# Substitutions in a minibinder against an actinomycete glycerophosphodiester phosphodiesterase

A lone tryptophan sits among the charged loops that form most of this site on a glycerophosphodiester phosphodiesterase from Actinomycetes. Every structure and binding effect described here is computed, not measured.

Target sequence: MTAVEHPSPAPPYEPLPLPRPVPAGTRVVLGHRGAPSLAPENTLASIRRAARAGASWVEIDVDVIGDGTPVVIHDSTLDRTTDRTGPYYALSREDLEGIDAGAWFIAEDGSRPYAGEPLPTLGQALGVIAAEGLSVNVEIKPCEAGARACADLVDAVAEHLDRLASCAPSSQVVVSSFNPLLLERMARRRPATRLALLMEAGMPVGDWRSRAEMLGVEAVNPADEGLERALVEEIRALGYGVNVWTVNSPERAEELFSWGASGIFTDRIHELGRLVTEM

Starting minibinder, 92 residues: MVRSRRFKDVIYKVESKDGGKGYLLVRKDPDGDFRSFLRYFRNGEDPLDFYEKVDAKDEEDYERKLEEVLEKLSERLKKHGFRLDRKPYERS

Predicted structure:
């Protein structure tokens, strides 16, 4: 008579430990896309202007082109911030040559002082970030080009961050995304990466905590629009940082910090950068 | 591989009777679309930026739709306390 094998019971679920609690009173101010009030967003000039304005942190948006090169751009098309049109997911590195990402930025006197500014690769942007002694929040865009492009994007970002850590170890890095699948791949590819989960305006909520726990993020980054004290306090009570985007009022920034927010993304780093108290 | 096409640019100066000023950059796609960016300056404040994408089938359609964009931007700027005087800008 043969004994019936019984499956072992599933182990109890244990959440990943919080990577590092963010200390109370932390105030980080990040230049959103560099210094977009002073130079064209997501350009080398914008990063340099943020550093000149005294920033310690910048944020940049990263997506991928057809040959797997990561590029610094917010939109899924070239239209708003370059002299070209259409999606970039079919381009190669050679196609980037001659794209002007600065001529749309018109100064108060009507001149275009950034005409000729290139669309940066991630490598170029991280080079400037390292040279300026900045820390960086790298936002990985949701990437509209399919699963292979998403994988190539995450893997390319991970490789660039390995190089940055090797050549500029004092530059701190946080990786953020609205797409939790990209964060999950980053966590597997590069387990030491500090992660932040972005949340849309008007949200909820319902599953933000579950996502944060499953991903092992250090911070949850809600939109400022509609954000109330109770949610900030709830996120902080769970030990996560709260980095709010996009905050352009010094008064609103102080209010958010008073609720326990740990960071602010701003288009106005030249004005709000002075609000830092700790790094 | 398909290459991205270059816009052609036109700039309009936008003035307000209360001292606000701006520049409307219109970028025309060779295929008939255009993009408009308004950077709008107020004394002592950071600029306001407005972006609009509109399809256009030909030159006559483009000019009609540009007028619609200017009307739409004029309505948005009323909420910020401005009235816009629309004049083509030529740099000297």
């Amino acid at each position: 008579m043969t004994a019936v094998e019984h499956p072992s019971p599933a182990p109890p679920y244990e959440p990943l430990p919080l990577p590092r609690p963010v200390p109370a009173g932390t105030r980080v101010v990040l230049g959103h896309r560099g210094a977009p009030s002073l130079a064209p967003e997501n350009t080398l000039a914008s990063i340099r202007r943020a550093a000149r304005a005294g920033a310690s942190w910048v944020e940049i948006d990263v997506d991928v082109i057809g040959d797997g090169t990561p590029v610094v751009i917010h939109d899924s098309t070239l239209d708003r911030t370059t002299d070209r049109t259409g999606p970039y997911y079919a381009l190669s590195r050679e196609d980037l040559e001659g794209i002007d990402a600065g001529a749309w930025f018109i100064a108060e006197d009507g001149s275009r002082p950034y005409a000729g500014e290139p669309l940066p690769t991630l490598g170029q942007a991280l080079g400037v970030i390292a040279a300026e002694g900045l820390s960086v929040n790298v936002e990985i865009k949701p990437c509209e080009a399919g699963a292979r492009a998403c994988a190539d994007l995450v893997d390319a970002v991970a490789e660039h961050l390995d190089r940055l850590a090797s050549c500029a170890p004092s530059s701190q890095v946080v990786v953020s995304s609205f797409n939790p699948l990209l964060l999950e791949r980053m966590a597997r590819r590069r387990p030491a990466t500090r992660l932040a989960l972005l949340m849309e305006a008007g949200m909820p909520v319902g599953d933000w905590r579950s996502r944060a726990e499953m991903l092992g993020v250090e911070a949850v980054n809600p939109a400022d629009e509609g954000l109330e004290r109770a949610l900030v306090e709830e996120i902080r009570a769970l030990g996560y940082g709260v980095n709010v985007w996009t905050v352009n009022s010094p008064e609103r920034a102080e209010e958010l910090f008073s609720w326990g927010a740990s960071g602010i993304f701003t288009d106005r780093i030249h004005e709000l950068g002075r609000l830092v108290t700790e790094m | 591989m398909v290459r991205s096409r270059r816009f052609k640019d036109v700039i309009y100066k936008v003035e307000s009777k209360d001292g606000g000023k701006g520049y409307l950059l219109v970028r025309k796609d060779p295929d008939g679309d255009f993009r408009s960016f308004l950077r709008y300056f107020r004394n002592g404040e950071d600029p306001l930026d407005f972006y609009e994408k509109v399809d256009a089938k030909d030159e006559e359609d483009y000019e009609r739709k540009l007028e619609e964009v200017l009307e739409k931007l004029s309505e948005r700027l009323k909420k910020h306390g401005f009235r816009l005087d629309r004049k083509p800008y030529e740099r000297s």

The binder lays its strands against target Trp104, its neighbors and the loop around target Asp79 and Arg80. Each round alters the working design, the best binder so far, and substituted residues always belong to the binder.

1. Leu25 to Glu replaces a second-strand residue that rests against target Trp104. Predicted affinity worsens greatly, and the substitution is dropped. No reliable pose emerges, probably because a carboxylate is a poor replacement for a nonpolar side chain against the indole ring.

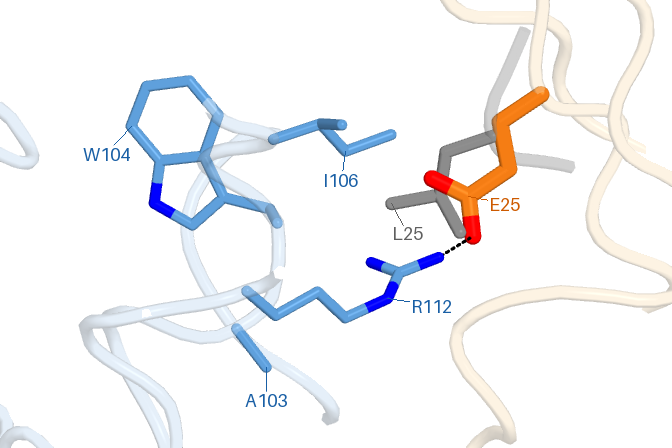
Leu25 to Glu near target Trp104 and Ile106, with the old side chain gray, the new one orange and target residues blue. The close-ups each come from a single predicted structure, whose polar contacts are dashed; only those that persist from model to model count as bonds in the text.

2. Ser36 to Ala removes a hydroxyl from a third-strand residue with no steady target contact. The substitution is predicted to be strongly affinity-reducing and is set aside. The binder can no longer be placed with confidence, a result the contacts do not explain.

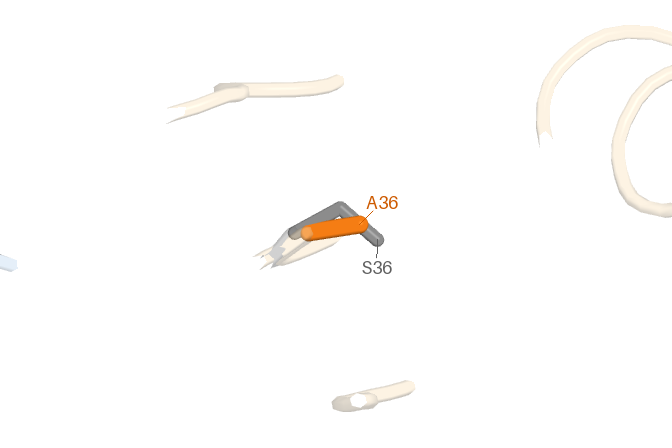
Ser36 to Ala, laid onto the earlier pose, with no target residue close enough to draw.

3. Phe37 to Arg, Phe41 to Tyr, Asn43 to Lys and Glu45 to Lys come together. Phe37 lies against target Arg80 and Phe41 against target Ala107 and Glu108, while the other two make no steady contact. Predicted binding gets better, and all four enter the working design. Arg37 hydrogen-bonds to the backbone of target Arg80, despite their like charges, and touches target Trp104. Tyr41 hydrogen-bonds to the target backbone at Ile106 and Glu108. These bonds plausibly help, though no substitution is isolated.

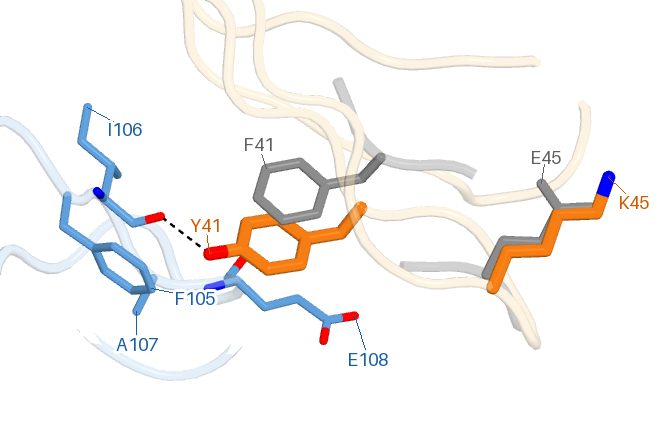
Phe41 to Tyr and Glu45 to Lys, with target Phe105 through Glu108.

4. This round combines Arg35 to Lys, Tyr41 to Arg, Asp46 to Ile and Arg76 to Glu. Third-strand Arg35 bonds to the target backbone at Asp79, Thr82 and Arg84, as Tyr41 does at Ile106 and Glu108. Loop residue Asp46 pairs with target Arg268 and bonds to target His270; helical Arg76 has no steady partner. Modelled affinity falls sharply, and the set is discarded. No dependable pose remains, and the loss of several polar contacts may be responsible.

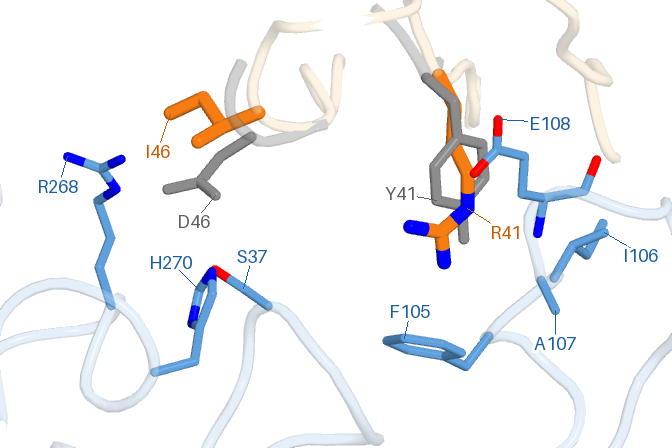
Tyr41 to Arg and Asp46 to Ile, laid onto the earlier pose near target Ile106, Glu108 and Arg268.

5. The substitutions are Met1 to Thr, Lys21 to Ile, Arg27 to Lys and Arg35 to Lys. The old residues respectively graze target Asp95, touch target Glu108, touch target Asp83 and grip the target's Asp79 loop. The set is computed to be about affinity-neutral and is not adopted. Lys35 keeps the backbone bonds and adds a bond to target Thr85, suggesting that lysine can serve here. Gains along this loop may offset binder Asp46 losing its salt bridge and hydrogen bond.

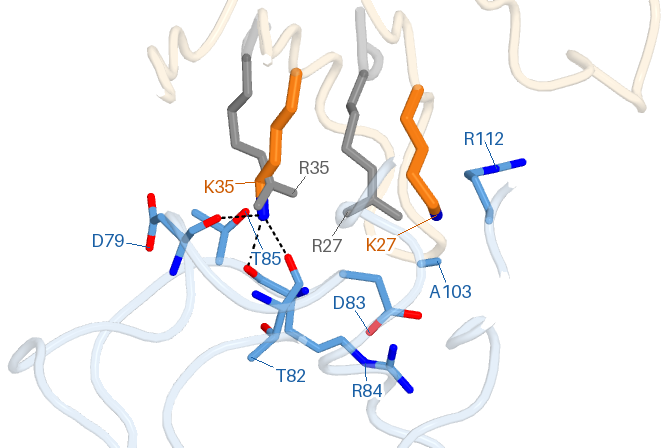
Arg35 to Lys and Arg27 to Lys, with target Asp79, Asp83, Thr85 and Arg112.

6. Leu25 to Gln and Tyr51 to Ile alter residues lying against target Trp104 and Arg80, respectively. For this pair, predicted binding gets worse, and the working design stands. Gln25 bonds to the backbone of target Trp104 and leans on target Ile106, while Ile51 still meets target Arg80. Either the lost tryptophan packing or the lost ring at position 51 could be the cost.

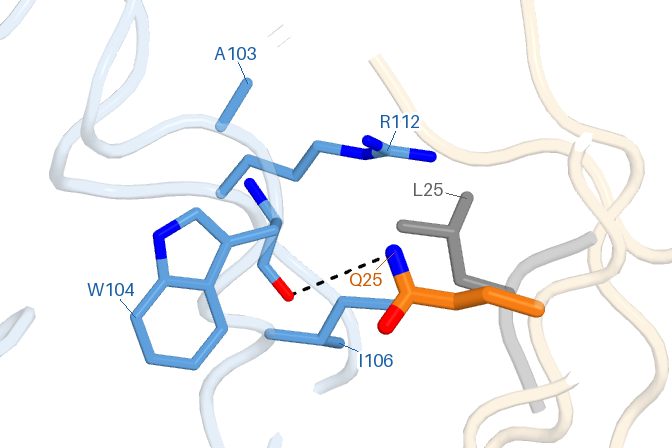
Leu25 to Gln beside target Trp104 and Ile106.

7. Tyr51 to Phe removes the hydroxyl from the fourth-strand ring that touches target Arg80. Predicted affinity improves, and Phe51 is carried forward. The ring now covers both Asp79 and Arg80 of the target, and binder Arg35 gains a bond to the backbone of target Asp83. A less polar ring may settle more easily against this loop.

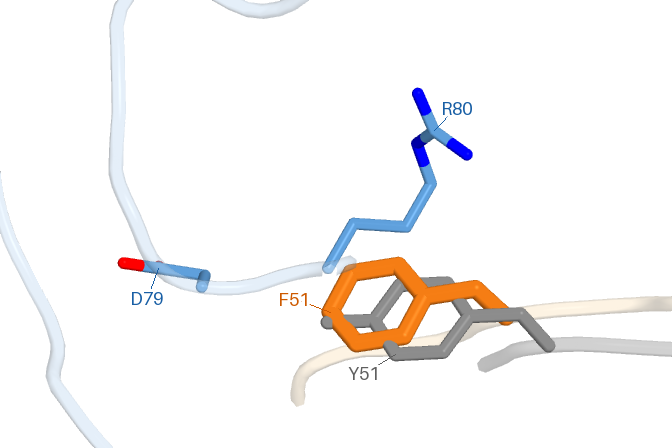
Tyr51 to Phe beside target Asp79 and Arg80.

8. Phe7 to Ile, Ile11 to Val, Asp29 to Gln and Asp46 to Lys are combined. Phe7 has no steady contact at this stage, Ile11 touches target Ile106, Asp29 grazes target Thr85, and Asp46 engages target Arg268 and His270. The prediction is strongly affinity-reducing, and none is kept. The pose shifts, Lys46 pairs with target Asp267, binder Leu25 leaves target Trp104, and binder Arg35 releases target Asp79. The new salt bridge apparently cannot repay these losses, though no single substitution can be blamed.

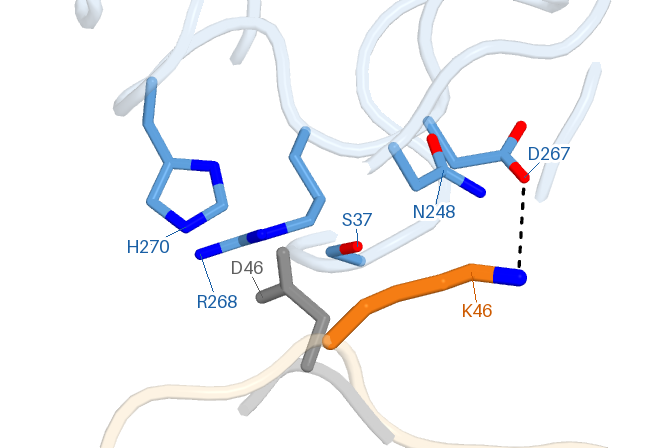
Asp46 to Lys near target Asp267, Arg268 and His270.

9. This round makes Arg37 to Val, Tyr41 to Phe, Asp46 to Ala and Phe51 to Tyr. Their main target partners are, in order, Arg80 and Trp104, Ile106 through Glu108, Arg268, and Asp79 and Arg80. Computed affinity worsens greatly, leaving the working design unchanged. The binder shifts, positions 37, 41 and 46 lose their polar bonds, and binder Arg35 loses part of its backbone grip. Together these losses probably outweigh a new bond from Tyr51 to target Asp79.

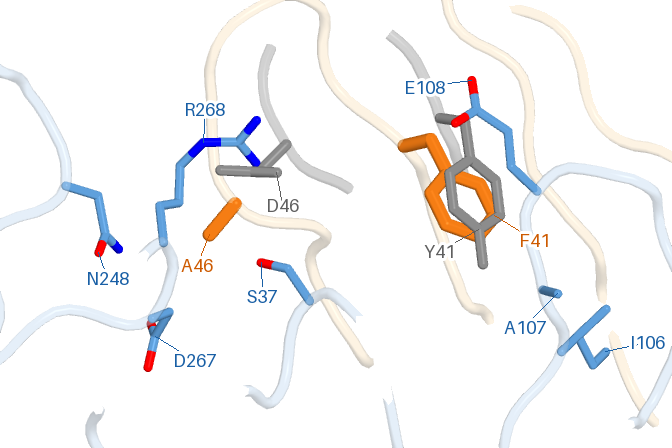
Tyr41 to Phe and Asp46 to Ala, with target Ala107, Glu108, Asp267 and Arg268.

10. Ser36 to Ala returns, now with the loop substitution Asp55 to Glu; neither old residue steadily touches the target. The pair is predicted to be affinity-enhancing and joins the working design. The new residues also lack steady contacts, but binder Arg42 and Gly44 gain backbone hydrogen bonds to target Arg268 and Glu271. The effect is presumably indirect, and the contrast with round 2 suggests that the response to Ala36 depends on the surrounding sequence.

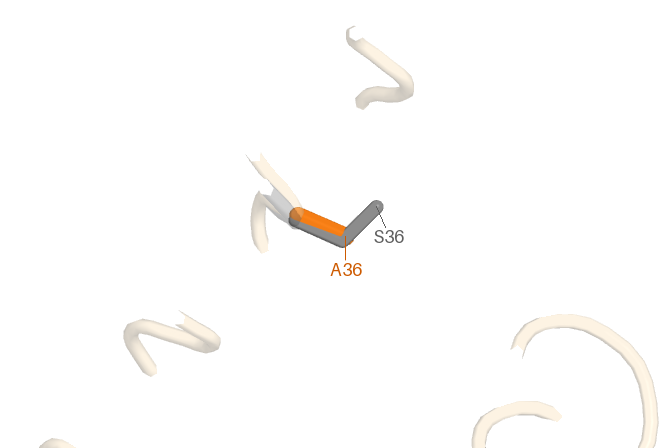
Ser36 to Ala, with no target residue within drawing range.

11. Arg27 to His, Arg42 to Asp, Phe51 to Arg and Lys53 to Gln come together. Arg27 sits near target Arg112, Arg42 makes a backbone bond to target Arg268, Phe51 covers target Asp79 and Arg80, and Lys53 pairs with that aspartate. Here predicted binding gets much worse, and the set is rejected. No trustworthy pose is found. Losing the salt bridge and placing a positive charge beside target Arg80 are plausible contributors.

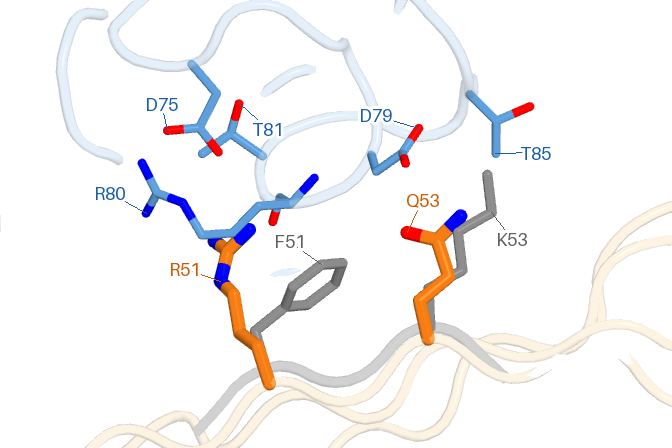
Phe51 to Arg and Lys53 to Gln, laid onto the earlier pose near target Asp79 and Arg80.

12. Asp49 to Glu lengthens a fourth-strand side chain with no steady target contact. Modelled affinity worsens, and Asp49 stays. Glu49 brushes target Trp104 and the pose moves. Binder Arg39 and Tyr41 gain bonds to the target backbone, but binder Ile11, Arg35 and Arg37 lose packing contacts. The longer acid may nudge the sheet out of its fit.

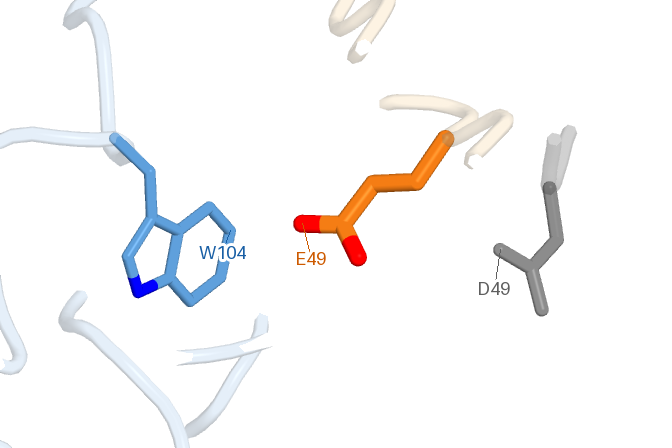
Asp49 to Glu near target Trp104.

13. Val2 to Leu and Tyr89 to Phe lie near the binder's ends, where Val2 has no steady partner and Tyr89 grazes target Asp109 and Gly110. The pair is computed to be roughly affinity-neutral and is not retained. Phe89 settles against target Gly110 and binder Arg37 gains a salt bridge to target Glu41, apparently with little net benefit.

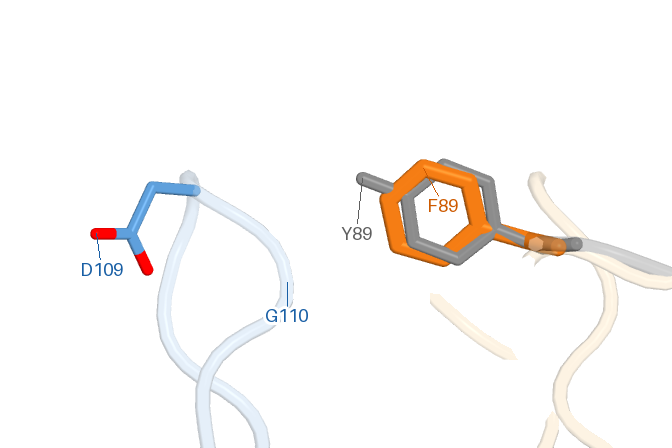
Tyr89 to Phe beside target Asp109 and Gly110.

14. The substitutions are Ile11 to Phe, Arg35 to Leu, Arg39 to Trp and Lys43 to His. Ile11 touches target Ile106, Arg35 grips the target's Asp79 loop, Arg39 pairs with target Glu41, and Lys43 skims target Arg268 and Glu271. For this set, predicted binding gets far worse, and all are dropped. Phe11 reaches target Arg112 and Trp39 lies against target Trp104 and Phe105, but Leu35 only grazes target Asp79. Added packing seemingly fails to replace the backbone bonds and salt bridge.

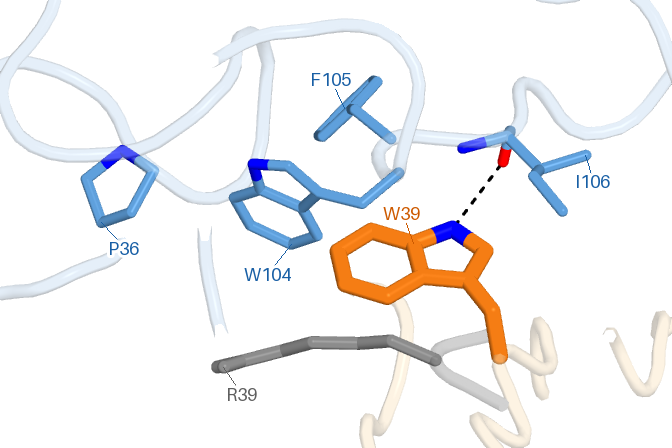
Arg39 to Trp near target Trp104 and Phe105, with the old binder laid onto the new pose.

15. Asp33 to Ser accompanies Tyr89 to Phe. Third-strand Asp33 has no steady contact, and Tyr89 lightly touches target Asp109 and Gly110. Predicted affinity is about maintained, and the working design stands. Phe89 again meets target Gly110, and binder Arg27 gains contact with target Asp83. As in round 13, the hydroxyl seems to matter little.

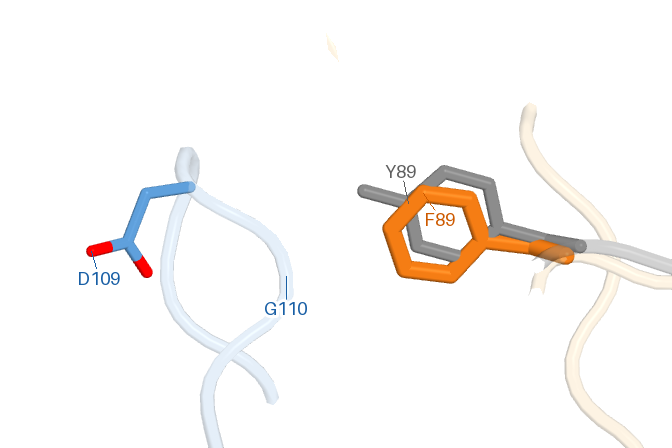
Tyr89 to Phe, shown with target Asp109 and Gly110.

16. Glu67 to Lys in the helix and Arg86 to Leu in a loop replace residues without steady target contacts. The pair is predicted to be affinity-reducing and is discarded. Neither new residue steadily meets the target, yet binder Arg35 and Arg37 lose some packing while binder Lys21, Arg27 and Arg39 gain contacts. These mixed changes offer no clear explanation.

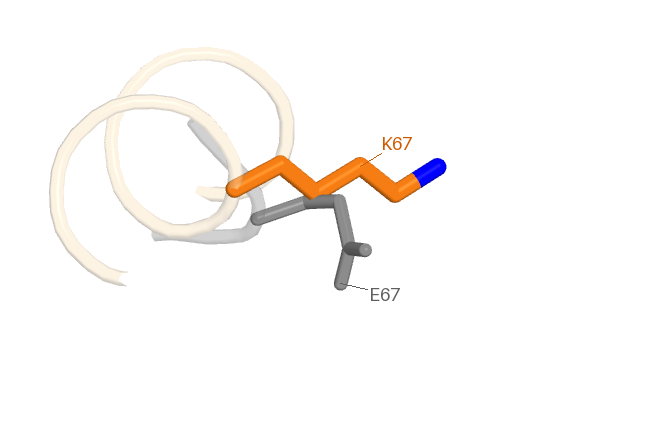
Glu67 to Lys, with no target residue near enough to show.

The best design overall is that of round 10. It carries Ser36 to Ala, Phe37 to Arg, Phe41 to Tyr, Asn43 to Lys, Glu45 to Lys, Tyr51 to Phe and Asp55 to Glu. Its interface is confidently modelled, and it is predicted to bind far better than the start.

Final sequence: MVRSRRFKDVIYKVESKDGGKGYLLVRKDPDGDFRARLRYYRKGKDPLDFFEKVEAKDEEDYERKLEEVLEKLSERLKKHGFRLDRKPYERS

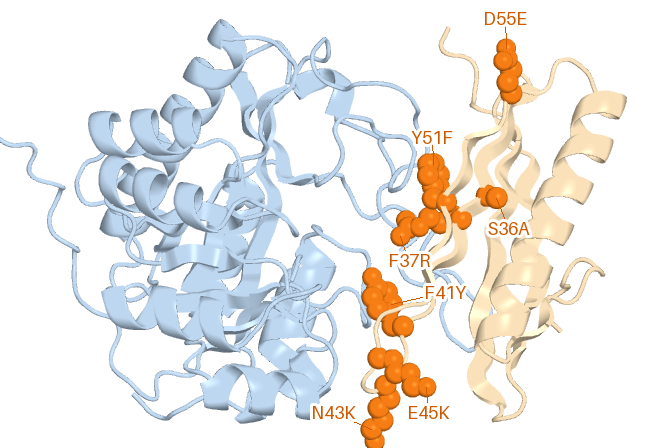
The final complex, with the target pale blue, the binder pale orange and side chains that differ from the start as orange spheres.

The predictions favor a binder that hydrogen-bonds to the target's loop backbones around a small nonpolar patch. Binder Leu25 and Ile11 supply that patch against target Trp104 and Ile106. The target's Asp79 loop suits long hydrogen-bond donors at binder positions 35 (arginine, with lysine apparently tolerated) and 37 (arginine), phenylalanine at 51 and a positive charge at 53. In the final model, binder Tyr23 bonds to the target backbone at Glu108 and Gly110, and binder Asp9 and Arg39 pair with target Arg112 and Glu41. Binder Tyr41 now rests against target Pro36, Ser37 and Asp267, and binder Asp46 bonds to target Asn248.

The predictions disfavor polar residues at 25, aliphatic residues at 35 or 37, a longer acid at 49, arginine at 51 and replacement of Asp46. Most of these preferences are inferred from combined substitutions; only the gain from Phe51 and the costs of Glu25 and Glu49 are seen in isolation.